The target was a transcriptional regulator from Mucilaginibacter with an XRE-family helix-turn-helix domain; the sequence shown may be just one domain of the protein.

Target sequence: MYHLVGIALRKLRVSHNYSQQYVANYLNISRNAYIDWENTKTHVHIDQLNAICELYNIKLSKFIETYIEEKYKIGHPVKISA

Its site combined a hydrophobic surface (M1, Y2, I46, L49, L60, I64, I68) with polar and charged residues, including H43, H45, S61, E65 and E69. The starting design, a 66-residue minibinder, met it with two helices and served as the first baseline.

Starting binder: ESEESELALRLAMLYVYFIRQSKDKKLARSLIRDARRYVKRKAKKISKSSIRYVNRRLNKLAKELQ

Co-folded model of the target and the binder:
Amino acid sequence: MYHLVGIALRKLRVSHNYSQQYVANYLNISRNAYIDWENTKTHVHIDQLNAICELYNIKLSKFIETYIEEKYKIGHPVKISA
Amino acid sequence: ESEESELALRLAMLYVYFIRQSKDKKLARSLIRDARRYVKRKAKKISKSSIRYVNRRLNKLAKELQ
């Protein structure tokens, strides 16, 4: 389930036309650290997820109940092609 | 048994996961409140035993924040 977090982050970023570097700069982390979150290689801590939600001006509940739900419903596994 | 039932339970458990990870009591309390609202909204789609399990987890987390 938490692997959908990375996929939802990518969708949210792309829909706002933000680069991975832009989001990483906002969070004060490296671009590679952020890329690892989107690719579900590492877990996103809730405090950092909250900061991302602040960037997009949405509630955490909306991220969980809307963006993650959307990826689950399209029937595609969270795994991105290797 | 429906895809909606499984999804609702999994999202409720994702809330529990995030609440446990939180280092911020204010954020944790807010997430508990949101999780309870979500479970109530989805109660007709989640089995009674699963609702009981999720609510037990939320109650424990809320007590730990007192």

All structures and binding outcomes here were predicted from computer models, not measured.

## Variant 1: R10K, L14V, K23R

Due to R10K, L14V and K23R, the predicted interaction was severely undermined. On the binder's first helix, R10 had rested against target M1, whereas lysine made no lasting contact. L14 had reached target M1, Y2 and I68, but the shorter valine kept only M1. Loop position 23 grazed target D47 with either side chain. Lost hydrophobic packing was a plausible cause, though no substitution was tested alone.

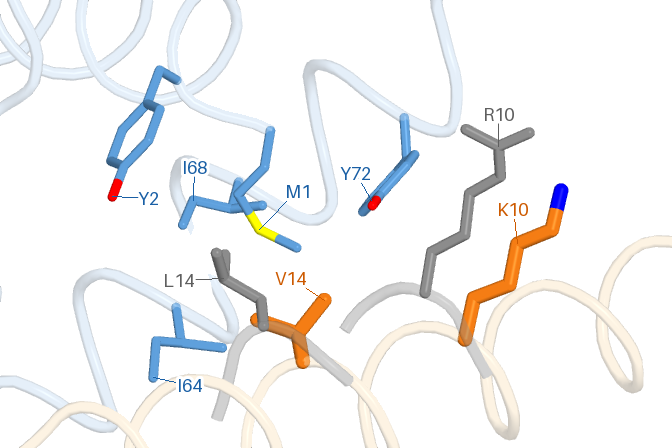
Binder L14V and R10K near target M1, Y2 and I68, with old side chains gray, new ones orange and target residues blue. In every panel, a dashed line is a polar contact in that particular model; the description keeps to bonds found in a majority of the models.

## Variant 2: F18M

The call for F18M was that predicted binding went down. F18, on the first helix, had nestled against target I46, L49 and I64. Methionine lost L49, and a new hydrogen bond from binder S22 to target D47 did not compensate. The broad ring probably filled this hydrophobic patch better than a slender chain.

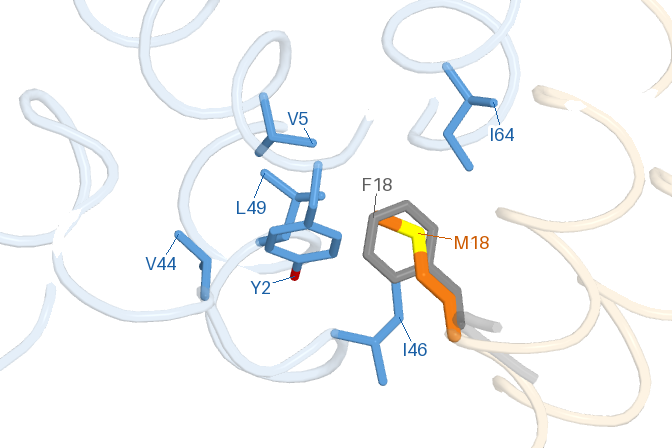
Binder F18M beside target I46, L49 and I64.

## Variant 3: Y15D, D34H, R41Y

In the model, Y15D, D34H and R41Y appeared to leave the binder far worse at binding. Y15 had lain against target S61, I64 and E65, hydrogen bonding to E65. On the second helix, D34 had touched target S61 and R41 had formed a salt bridge with E65. The variant could not be placed reliably, but trading a positive partner of E65 for a nearby negative charge may have contributed.

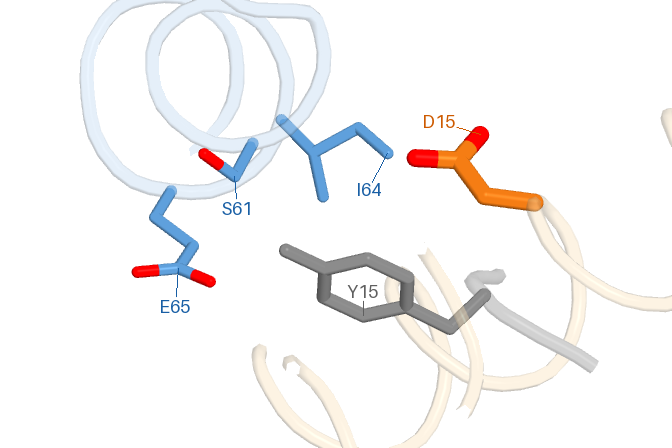
Binder Y15D, laid onto the baseline's pose, near target S61, I64 and E65.

## Variant 4: L7M, Y15K, S22K

When L7M, Y15K and S22K were applied, predicted binding fell steeply. L7 had leaned on target E69, Y72 and K73, while loop residue S22 had only brushed I46 and D47. No trustworthy arrangement emerged to reveal new contacts. Losing the Y15 ring was one suspect among the changes.

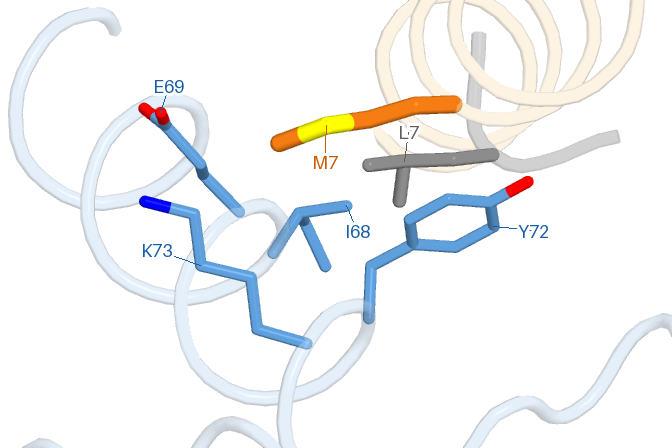
Binder L7M near target I68, E69, Y72 and K73.

## Variant 5: E3F, L11Y, L14Q

In the E3F, L11Y and L14Q variant, predicted recognition of the target was much poorer. E3 had had no stable partner, but L11 had contacted target I68 and E69, next to L14. The binding geometry became uncertain. A bulky tyrosine and a polar glutamine may have fitted badly where leucines had covered hydrophobic surface.

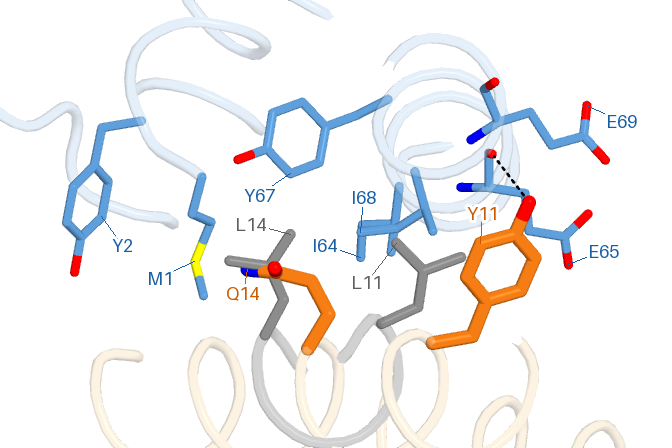
Binder L11Y and L14Q near target M1, Y2, I68 and E69.

## Variant 6: Y15R

Of the baseline and the Y15R variant, the baseline was predicted to be the better binder by far. Arginine kept target I64 but lost S61 and E65, including the hydrogen bond. Binder L11 and L14 slipped off target I68, and L7 off E69. Binder K42 gained a salt bridge with target E69 but approached the like-charged K73. This lone substitution suggested that tyrosine's ring and hydroxyl mattered more than a positive charge near E65.

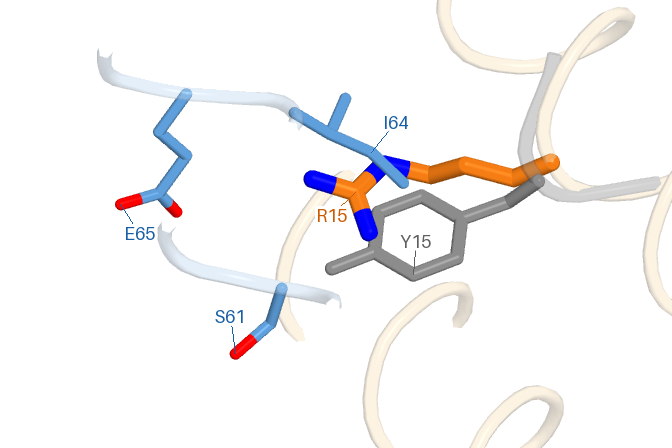
Binder Y15R beside target S61, I64 and E65.

## Variant 7: D34S

With D34S, the modelled interaction was essentially undisturbed. Aspartate had sat against target S61, while the smaller serine only skimmed S61 and E65. That second-helix contact apparently contributed little, and the baseline was retained.

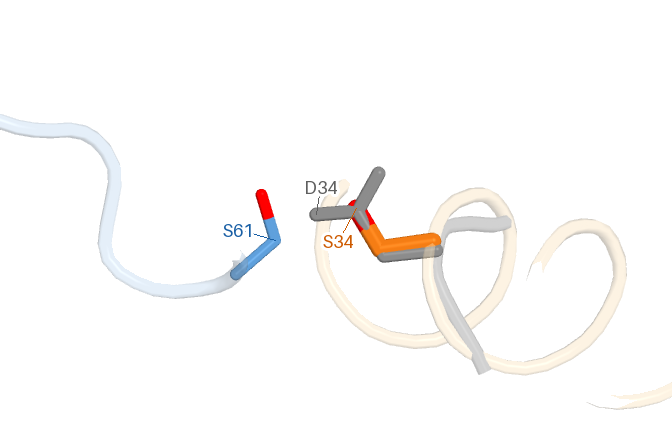
Binder D34S beside target S61.

## Variant 8: L31M

For L31M, the prediction was that binding stayed about flat. On the second helix, methionine covered target I46 and L60 just as leucine had. Either hydrophobic chain seemed adequate, and L31 stayed.

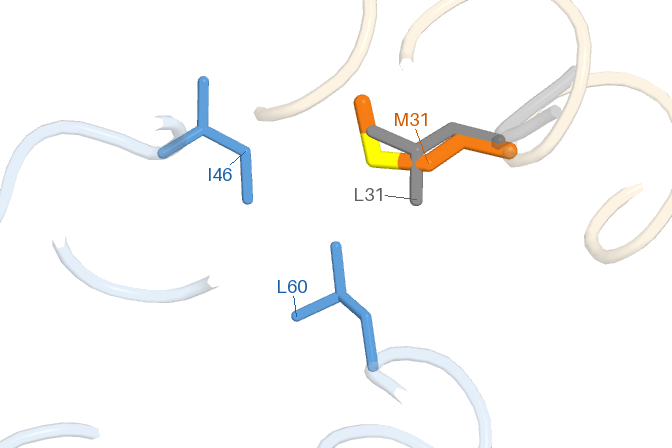
Binder L31M beside target I46 and L60.

## Variant 9: L11N, Y17H, L27A

L11N, Y17H and L27A appeared to make the modelled binder worse at engaging its target. Asparagine gave up target I68, touched I64 and hydrogen bonded to E69. Histidine exchanged Y17's hydrogen bond to target H43 for one to Y2, and alanine lost L27's contact with target N50. The new polar bonds seemingly did not repay the losses, though blame could not be divided.

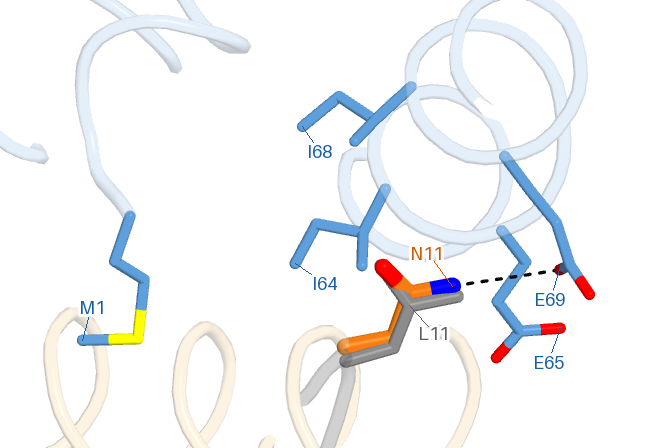
Binder L11N near target I64, I68 and E69.

## Variant 10: R10W

With R10W applied, binding was expected to go down. Tryptophan kept target M1 and added L4 and I68, while binder L11 lost I68 and L27 gained I46. The ring may have displaced its neighbor, but the contacts did not clearly explain the decline. Touching more of the target did not guarantee a better design.

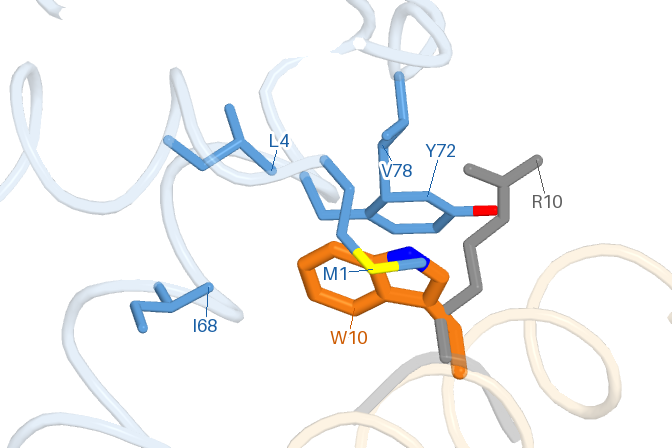
Binder R10W near target M1, L4 and I68.

## Variant 11: F18V

In the F18V variant, predicted recognition was poorer. Like methionine, valine held target I46 and I64 but missed L49, and a new hydrogen bond between binder D34 and target S61 did not rescue it. The repeated pattern suggested that position 18 needed size and shape as well as hydrophobicity.

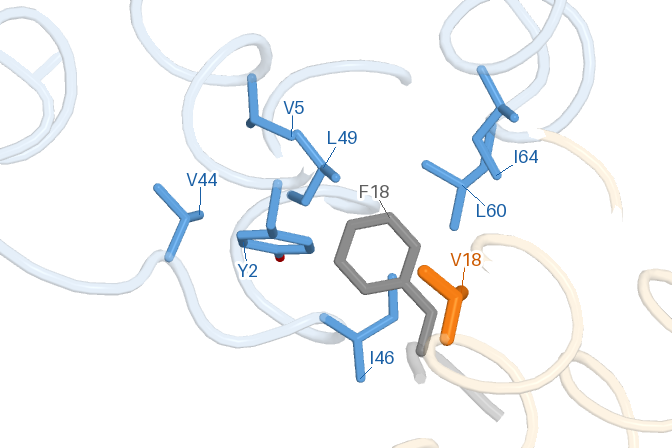
Binder F18V beside target I46, L49 and I64.

## Variant 12: Y15W, F18N, K42P

Between the baseline and the variant with Y15W, F18N and K42P, the prediction heavily favored the baseline. The variant had no dependable docked position. It altered both aromatic residues over target I64, and although K42 had scarcely met target E69, proline could have disrupted the second helix. Tryptophan's own effect remained unknown.

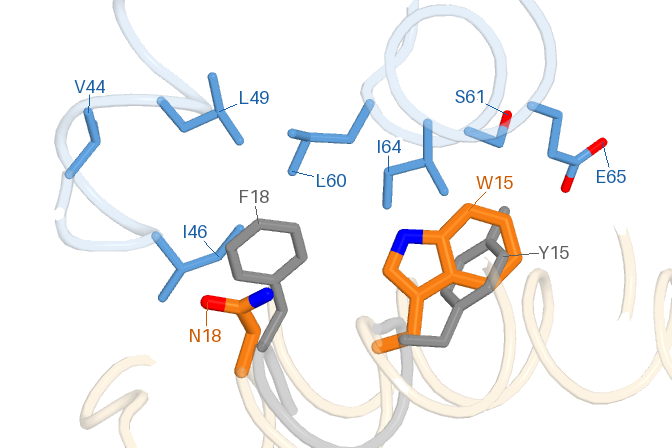
Binder F18N and Y15W, laid onto the baseline's pose, near target I46, L49, I64 and E65.

## Variant 13: L7H

L7H left the predicted interaction roughly as it was. Histidine retained target E69 but not Y72 or K73. Binder L11 and L14 lost target I68, while L11 picked up I64. These shifts seemed tolerable, suggesting some latitude at this end of the helix. The baseline kept L7.

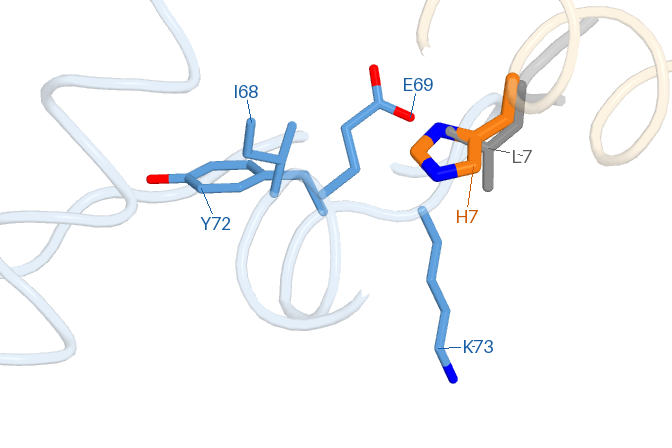
Binder L7H near target E69, Y72 and K73.

## Variant 14: Q21E

The call for Q21E was that predicted binding went up. Near the end of the first helix, glutamine had made only glancing contact with target I46. Glutamate settled against H43, H45 and I46, hydrogen bonding to H43 and making backbone hydrogen bonds with H45 and I46. Binder Y17 also closed onto H43, although L11 lost I68. A carboxylate accepts hydrogen bonds through both oxygens, which probably suited this loop and the exposed backbone at the start of a target helix. The variant became the baseline.

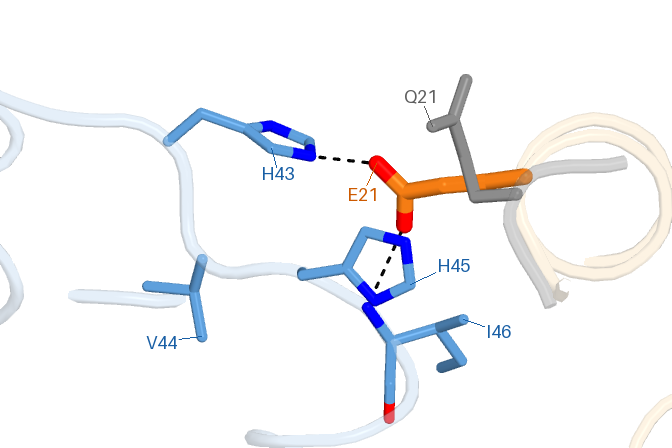
Binder Q21E beside target H43, V44, H45 and I46.

## Variant 15: L7Y, L11Y, F18T

In the model, L7Y, L11Y and F18T left the binder much worse at binding than the Q21E baseline. There, L7 had met target E69, Y72 and K73, and L11 had met M1 and E69. The variant's placement was too uncertain to read contacts from. Replacing F18 with small, polar threonine was a likely contributor, given the earlier results at that position.

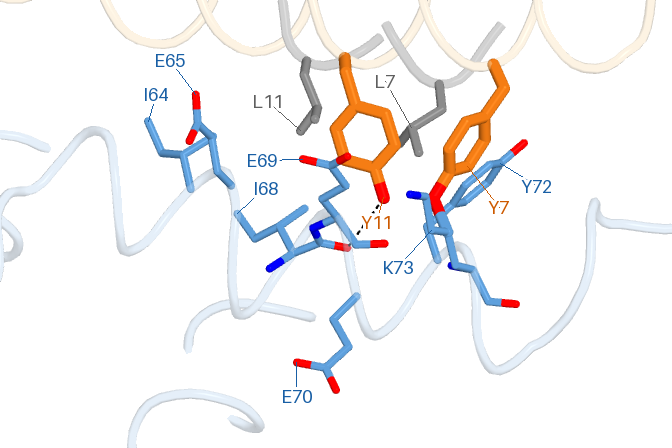
Binder L11Y and L7Y near target I68, E69, Y72 and K73.

## Variant 16: E3P, E6R, L14M

When E3P, E6R and L14M were applied, predicted binding rose. Position 3 still lacked a consistent partner, and position 6 still only grazed target Y72. Methionine kept the baseline L14's contacts with target M1 and I68 and also reached Y2, while binder L11 regained I68. A longer, flexible hydrophobic chain may have fitted better, but its effect was not isolated. All three substitutions were carried forward.

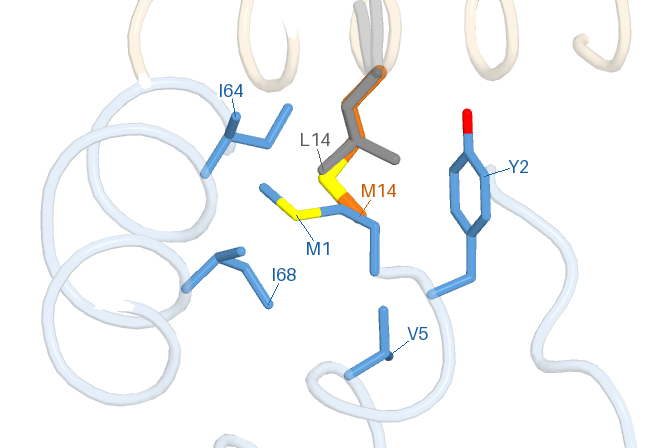
Binder L14M near target M1, Y2 and I68.

## What the target wanted

The best design combined E3P, E6R, L14M and Q21E, and was predicted to bind better than the start, with a confidently modelled interface.

Final binder: ESPESRLALRLAMMYVYFIRESKDKKLARSLIRDARRYVKRKAKKISKSSIRYVNRRLNKLAKELQ

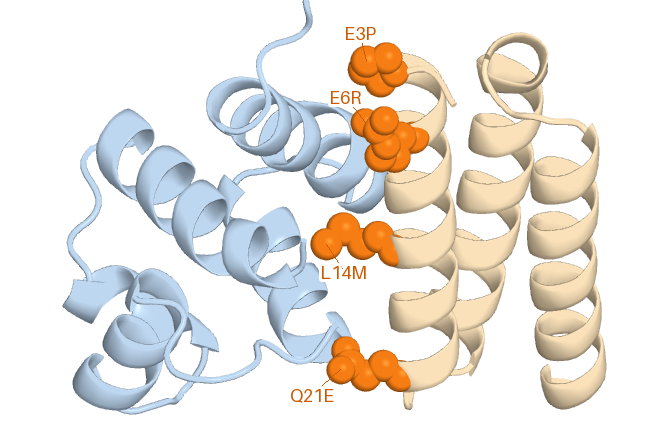
The final complex, with the target pale blue, the binder pale orange and side chains that differ from the start as orange spheres.

The predictions favored an interface carried by the binder's first helix: Y15 against target I64 and hydrogen bonded to E65, F18 spanning target I46, L49 and I64, and E21 bonded to the H43 to I46 stretch. Less directly, they favored leucine at 11 and methionine or leucine at 14, over target M1 and I68. The salt bridge from binder R41 to target E65 was retained but never tested alone. Binder positions 7, 31 and 34 each tolerated a substitution.

The predictions argued against arginine at 15, smaller side chains at 18 and tryptophan at 10. Polar residues at 11 or 14 also appeared only in poorer designs, though always alongside other changes.